# Tracing substitutions in a nanobody against a HAD hydrolase

The target was a family IA hydrolase of the haloacid dehalogenase (HAD) superfamily, from Eubacteriales.

Target sequence: MMKAVIFDFNGTLFFDSCFHMEAWSEIYKEISNEADQELDPALFCGQNNDELIHTIAPDLTKEERQKVSVRKEALYRDICQRNPERVHLTAGAEKLFLELKERSIPYALATASIIDNVDFYFDTFRLGQWFEREMCVYDDGAYANKGEMQLEAARRLGTAFSECIVIEDSIGSIRYARENGAGVIIGIGSNPIHPELIRAGAMHCISDFTEFDLAWLRN

Starting nanobody: QLQLQESGPGLVKPSETLSLTCTVSGGSIDDLFIRWSWIRQPPGKGLEWIGHINSFNRTKYNPSLKNRVTISVDTSKNQFSLKLSSVTAADTAVYYCARSEGTSDEYDSRGQGTLVTVSS

Predicted structure:
Amino acid sequence: MMKAVIFDFNGTLFFDSCFHMEAWSEIYKEISNEADQELDPALFCGQNNDELIHTIAPDLTKEERQKVSVRKEALYRDICQRNPERVHLTAGAEKLFLELKERSIPYALATASIIDNVDFYFDTFRLGQWFEREMCVYDDGAYANKGEMQLEAARRLGTAFSECIVIEDSIGSIRYARENGAGVIIGIGSNPIHPELIRAGAMHCISDFTEFDLAWLRN
Amino acid sequence: QLQLQESGPGLVKPSETLSLTCTVSGGSIDDLFIRWSWIRQPPGKGLEWIGHINSFNRTKYNPSLKNRVTISVDTSKNQFSLKLSSVTAADTAVYYCARSEGTSDEYDSRGQGTLVTVSS
Repeated sequence: MMKAVIFDFNGTLFFDSCFHMEAWSEIYKEISNEADQELDPALFCGQNNDELIHTIAPDLTKEERQKVSVRKEALYRDICQRNPERVHLTAGAEKLFLELKERSIPYALATASIIDNVDFYFDTFRLGQWFEREMCVYDDGAYANKGEMQLEAARRLGTAFSECIVIEDSIGSIRYARENGAGVIIGIGSNPIHPELIRAGAMHCISDFTEFDLAWLRN
Repeated sequence: QLQLQESGPGLVKPSETLSLTCTVSGGSIDDLFIRWSWIRQPPGKGLEWIGHINSFNRTKYNPSLKNRVTISVDTSKNQFSLKLSSVTAADTAVYYCARSEGTSDEYDSRGQGTLVTVSS
């Protein structure tokens, strides 16, 4: 029987890749020597902000890259705020939260988001209805990778990671969950990505939370 | 508070180089994520973007002008400049310098403009 659920946020509870891509497109125009070419979407895979900025503009110093990273996240939040009709939790998420509460199954967030974005999400989505702030593990500089954030979420839940359901959208984060021994790994994303998520270690794939099978809680 | 002022010769001979300077006051030329632009308005025509430079020394120029345009920054004088080479009568215009944030398609500050006439 699974005793807890660990949710990723970006690409999982909030399908926000288009807003991130729009923010990066604007950053690319500001920092690239090749600004009249479009940013290659493949560059987003597997790179954190600093690595991507370094790839785009290798002449920038570490300090300059950090300032650019902060600006990119501010642009992302501004784009979301200008498009409120497109900013909502993934379909079926609230129903799943209610079902977990009804079953007394605790749940937490593990996100690579910075505190400014976490604050934005709690305000924008009214996440306080669903999550205690203490149950949100985020990128505060204390973690080497997403896998460490997942493990910390399990620790805060007071649950063995082998008894947690982990829900993730990225190949890398799913691999961490597999390598660290999560009980059930659920991949989320559009149908074309599902084979890659399964190959990384997802046991099931869904396109949104209306496809979540409550029988997975009993496994 | 923030002010932009164009300066330079009002008359330039054909085939010579048009050279203008924009002095920034009430702000800093090296503010990050700011674009410093040159635009012009030929007599009886609309505004034409010439090009811009930002704090990362990235320049972008109007394709129709790019072989003749150089925009540069002098941070010690809090100024940026335009050089437009090989001018003809078609380059007669009111020239403006302008400021915008890198994500905006609107200028948030613009100089009063300076007329440059290309004539023998």

The site comprised helical stretches around target residues E26 to I31 and E64 to R82, with neighboring loops. It mixed hydrophobic side chains with acidic and basic ones. The structures and binding effects described here came from model predictions, and experiments might show something different.

Initially, binder L32 and F33 in CDR1 lay against the helix bearing target K67, V68 and R71. Binder N54, F56 and R58 in CDR2 gathered around target E30, I31 and the loops, while binder T103 in CDR3 touched target E26. Numbering is sequential along each chain and follows no antibody scheme. Every substitution was in the binder, and each variant was compared with its parent sequence, the best design up to that point.

## Variant 1: I29D+I34L+T103Y

Binder I29 and I34 in CDR1 had no persistent target contacts, and T103 rested against target E26. Predicted affinity was higher with these substitutions, and all three entered the parent sequence.

Binder Y103 hydrogen-bonded to target R71 and lay against R71 and L75, while binder D29 and L34 made no lasting contact. Elsewhere, binder F33 gained packing with target I27 and E30, and binder R35 formed a salt bridge with target E30. Tyrosine's longer reach plausibly helped, although its contribution was not isolated.

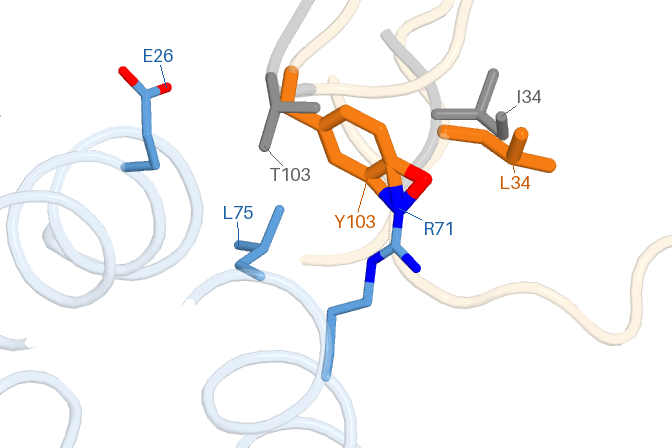
T103Y and I34L are shown with old side chains in gray, new ones in orange, and target E26, R71 and L75 in blue. These views use one predicted model apiece and draw its polar contacts as dashes; the text counts only contacts that most of the models share.

## Variant 2: L32Y+F33W+Y103D

In the parent sequence, L32 touched target K67, F33 sat among target I27, E30, V68 and R71, and Y103 engaged target R71 and L75. The variant was expected to be a weaker binder and was set aside.

Binder Y32 still touched target K67, and binder W33 exchanged target V68 for I31. Binder D103 formed a salt bridge with target R71 but lacked the tyrosine's packing. The new charge pair may not have repaid that loss, or the larger CDR1 rings may have fitted less well.

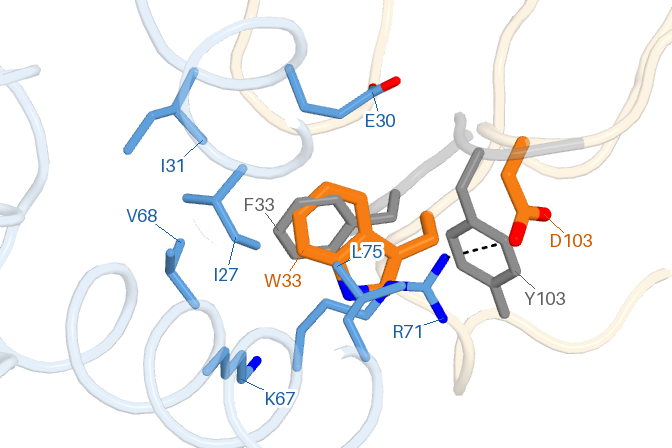
F33W and Y103D are shown near target I27, I31, R71 and L75.

## Variant 3: L32F+F33M+W36G

Within CDR1, L32 met target K67, F33 bridged the site's helices, and W36 had no regular target partner. Predicted affinity was far lower, so the parent sequence stayed.

The variant could not be placed reliably on the target, leaving its contacts unknown. Flexible methionine may have replaced the flat ring poorly, and glycine may have loosened the loop.

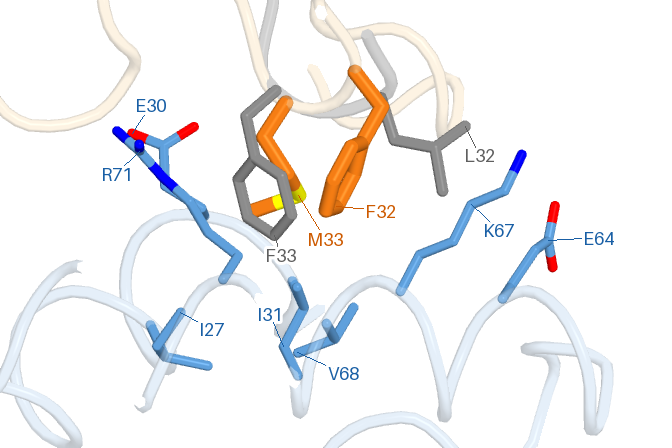
F33M and L32F appear beside target I27, K67, V68 and R71.

## Variant 4: F33Y+R58G+Y103R

Binder F33 lay between the helices and Y103 against target R71 and L75. Binder R58 hydrogen-bonded to target N33 and the I31 backbone, and paired with target D59. This combination was expected to be a much weaker binder and was dropped.

No dependable binding geometry emerged. Glycine could not supply arginine's side-chain interactions, binder R103 may have been repelled by target R71, and the added hydroxyl at binder position 33 may have suited its surroundings poorly.

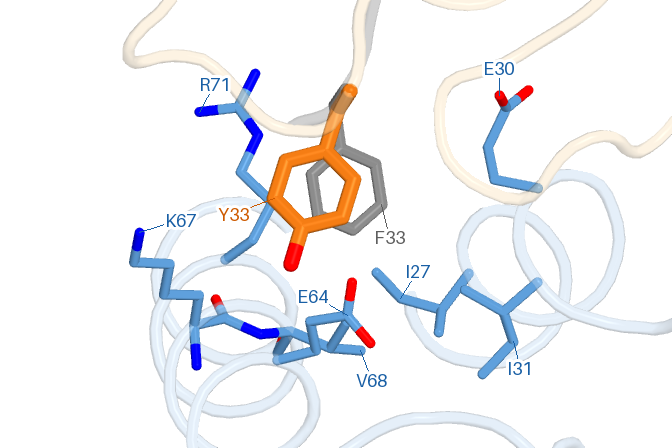
F33Y is overlaid on the parent pose among target I27, E30, V68 and R71.

## Variant 5: L32N+F33S+N54S

Binder L32 and F33 provided nonpolar contact with the target helices, while binder N54 hydrogen-bonded to the backbone and side chain of target E30. Much lower predicted affinity ruled this variant out.

Its position on the target was uncertain. Small polar residues probably gave up CDR1's hydrophobic packing, and serine may have been too short to reproduce asparagine's hydrogen bonds.

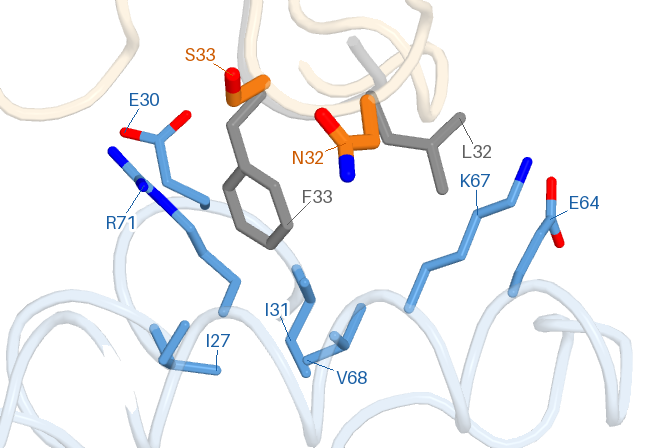
F33S and L32N are overlaid on the parent pose near target I27, K67 and R71.

## Variant 6: F33N+R35N+R58S

Here the interhelical ring of binder F33 was replaced together with R35 and R58, the salt-bridge partners of target E30 and D59, respectively. The result was expected to be a far weaker binder and was not kept.

The prediction did not settle on a complex. Losing both aromatic packing and positive charges facing acidic target residues offered a likely explanation.

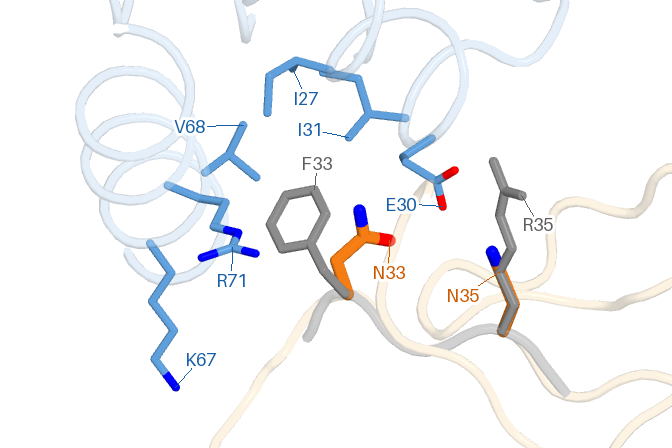
F33N and R35N are superimposed on the parent pose beside target I27, E30 and R71.

## Variant 7: L32V+R35Q+Y107F

Binder L32 contacted target K67, binder R35 paired with target E30, and Y107 in CDR3 made no sustained contact. Predicted affinity was lower, and the parent sequence was retained.

New contacts could not be assigned with confidence. Neutral glutamine could not preserve the salt bridge, which may have mattered, but the three effects were inseparable.

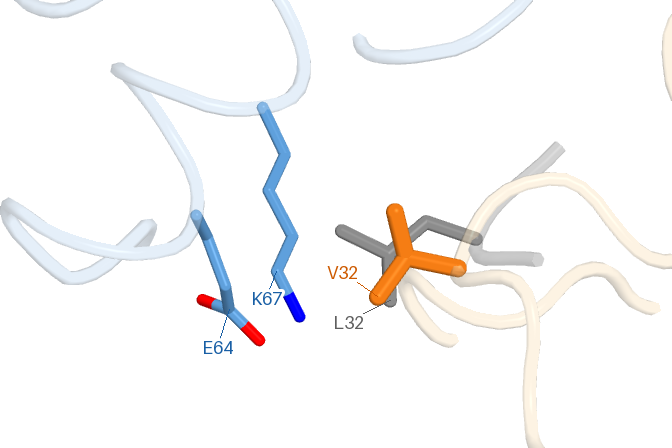
L32V is shown with target E64 and K67.

## Variant 8: L32V+W36N+S55V

Binder L32 contacted target K67, whereas W36 in CDR1 and S55 in CDR2 made no sustained contact. Predicted affinity was far higher, and all three substitutions joined the parent sequence.

Binder V32 nestled against target K67, V68 and R71, though binder N36 and V55 had no steady partners. Binder D30 gained a backbone hydrogen bond to target K67, and binder D31 met target R71. Binder F33 gained target E26 and lost V68, while binder Y103 stopped packing against target R71.

The compact valine may have let CDR1 settle differently on the helix. However, variant 7 also contained L32V, so the accompanying substitutions mattered. Direct contacts did not explain any contribution from binder N36 or V55.

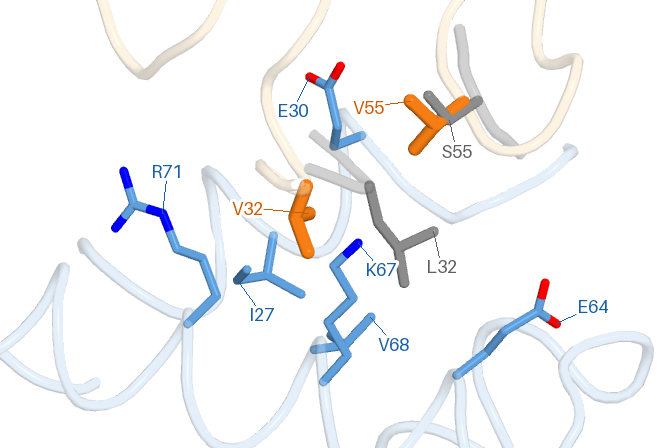
L32V and S55V are shown with target E30, K67, V68 and R71.

## Variant 9: N54S+R58H+Y103N

Binder N54 hydrogen-bonded to target E30, and binder R58 engaged target I31, N33 and D59. Binder Y103 now hydrogen-bonded to target E26 and rested on E26 and L75. The variant was expected to be a much weaker binder and was discarded.

No reliable arrangement was found. All three replacements were shorter and may have fallen short of their partners. Histidine, mostly uncharged at neutral pH, was also an unlikely match for target D59.

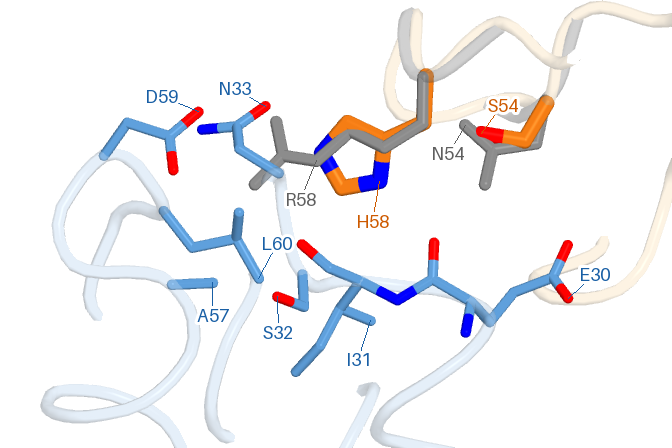
R58H and N54S are overlaid on the parent pose near target E30, I31, N33 and D59.

## Variant 10: D30Y+D31L+F56I

Binder D30 had a backbone hydrogen bond to target K67, and binder D31 a salt bridge with target R71. Binder F56 lay among target I31, L60, E64 and V68. Predicted affinity came out far lower, leaving the parent sequence unchanged.

The modelled interface was too uncertain to read. Leucine could not pair with arginine, and isoleucine, although hydrophobic, may have covered less of the patch than phenylalanine.

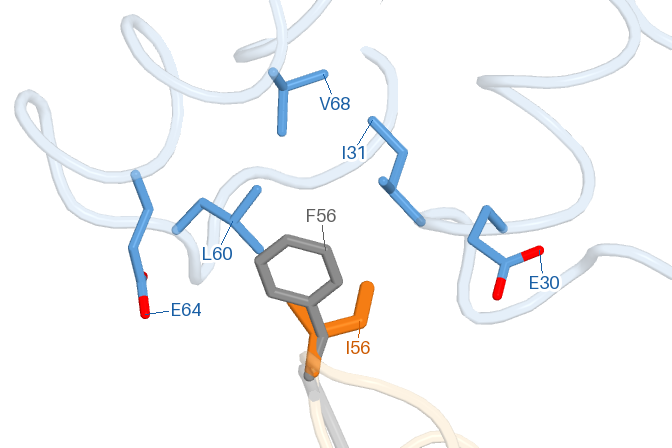
F56I is superimposed on the parent pose among target I31, L60, E64 and V68.

## Variant 11: D29I+V32L+Y103T

These substitutions restored starting residues. Binder D29 only grazed target K67, binder V32 touched target K67, V68 and R71, and binder Y103 spanned target E26 and L75. Expected to be a far weaker binder, the variant was not carried forward.

It had no trustworthy placement. Leucine and threonine had made more limited contacts in the starting design, so their return may have undone the later packing.

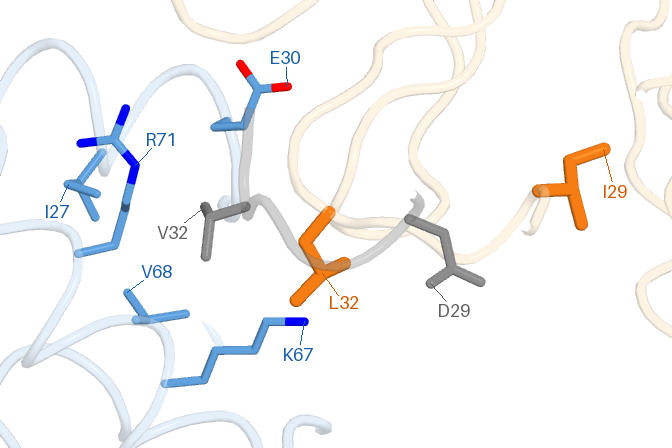
V32L and D29I are overlaid on the parent pose beside target K67, V68 and R71.

## Variant 12: V32L+L34I+Y103T

Binder V32, beside target V68, and binder Y103, beside target L75, were reverted again, this time with binder L34, which only brushed target E30. Predicted affinity was much lower, and the parent sequence stood.

Contacts again remained unresolved. The similarity to variant 11 pointed toward the shared V32L and Y103T, without distinguishing between them.

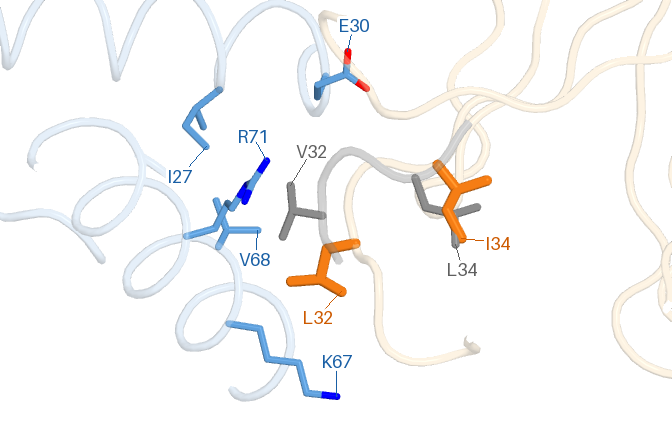
V32L and L34I appear with target E30, K67, V68 and R71.

## Variant 13: V32F+F33M+N36D

Binder V32 sat against target K67, V68 and R71, and binder F33 against target E26, I27, E30, R71 and L75. Binder N36 had no stable partner. This variant was expected to be a much weaker binder and was left behind.

The complex was poorly defined. As in variant 3, phenylalanine at binder position 32 may have crowded the helix while methionine filled the neighboring space poorly. The effect of the added negative charge was unclear.

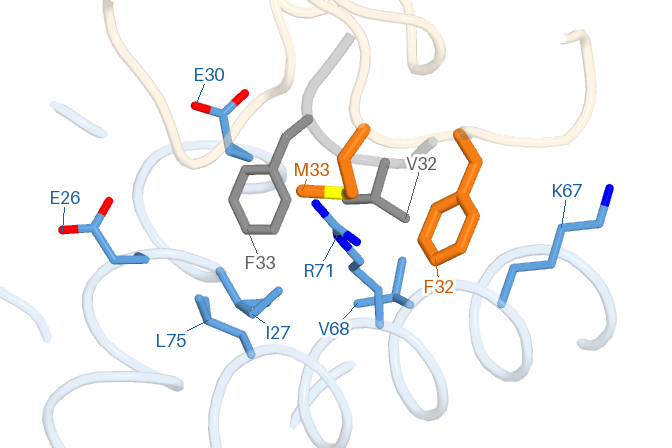
F33M and V32F are shown among target I27, K67, R71 and L75.

## Variant 14: D31E+V32W+R58M

Binder D31 and R58 formed salt bridges with target R71 and D59, respectively, and binder V32 lay against the helix around target V68. With far lower predicted affinity, the variant did not replace the parent sequence.

No convincing pose resulted. Tryptophan was probably too bulky for valine's place, and methionine lacked arginine's charge and hydrogen-bond donors.

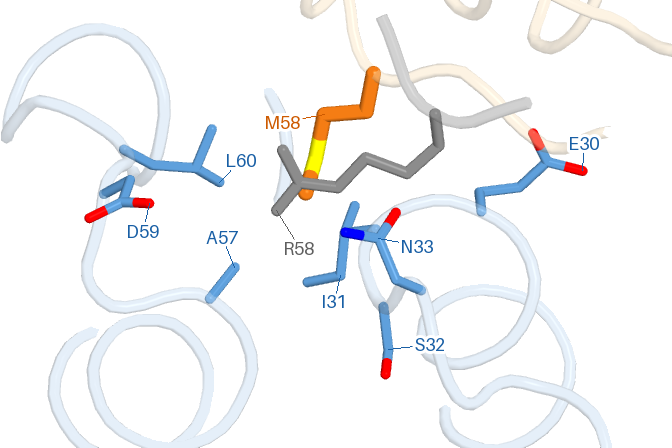
R58M is shown beside target I31, N33 and D59.

## Variant 15: D30S+D31E+Y103T

Binder D30 contacted target K67, binder D31 paired with target R71, and binder Y103 engaged target E26 and L75. Predicted affinity was much lower, and the substitutions were not adopted.

The binding geometry stayed uncertain. Y103T was a plausible contributor, as in variants 11 and 12, although glutamate's extra length could also have disturbed the salt bridge.

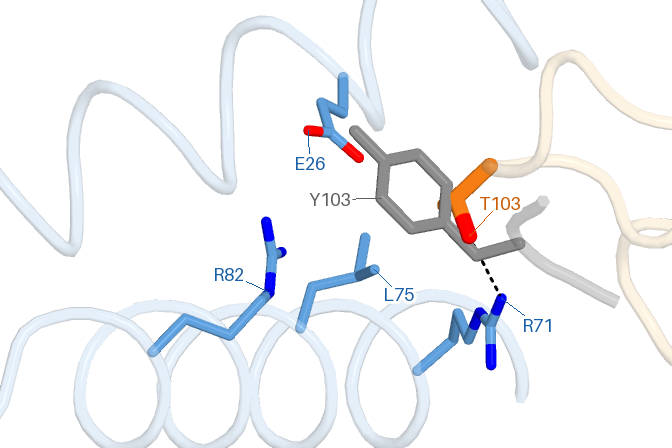
Y103T is shown with target E26, R71, L75 and R82.

## The resulting design and the target's preferences

Variant 8 was the best design overall. It carried I29D+L32V+I34L+W36N+S55V+T103Y and was expected to be a far stronger binder than the starting nanobody, with a confidently modelled interface.

Final sequence: QLQLQESGPGLVKPSETLSLTCTVSGGSDDDVFLRNSWIRQPPGKGLEWIGHINVFNRTKYNPSLKNRVTISVDTSKNQFSLKLSSVTAADTAVYYCARSEGYSDEYDSRGQGTLVTVSS

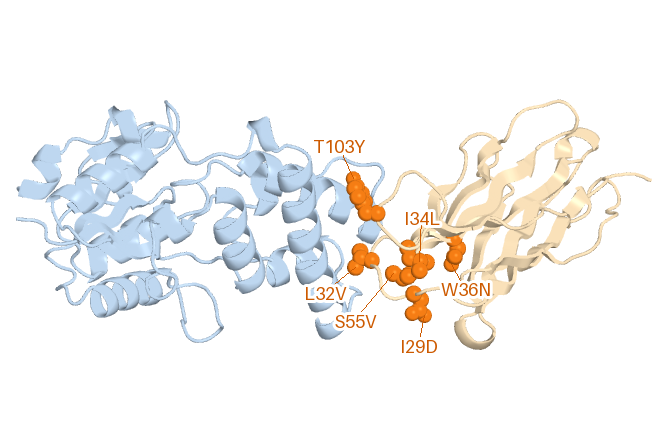
The whole final complex is shown with the target in pale blue, the binder in pale orange, and side chains differing from the start as orange spheres.

Because substitutions always came in groups, preferences at individual positions remained inferences. The predictions favored a compact hydrophobic valine at binder position 32 alongside three aromatic residues: binder F33 between the helices, binder F56 over target I31, L60 and V68, and binder Y103 reaching target E26 and L75.

Around that packing, they favored complementary charges, pairing binder D31 with target R71, binder R35 with target E30, and binder R58 with target D59. Hydrogen bonds from binder N54 to target E30, and a backbone hydrogen bond between binder D30 and target K67, completed the interface. The predictions disfavored combinations that put a bulky ring at binder position 32, replaced those aromatic residues, or shortened or neutralized the polar side chains reaching the target.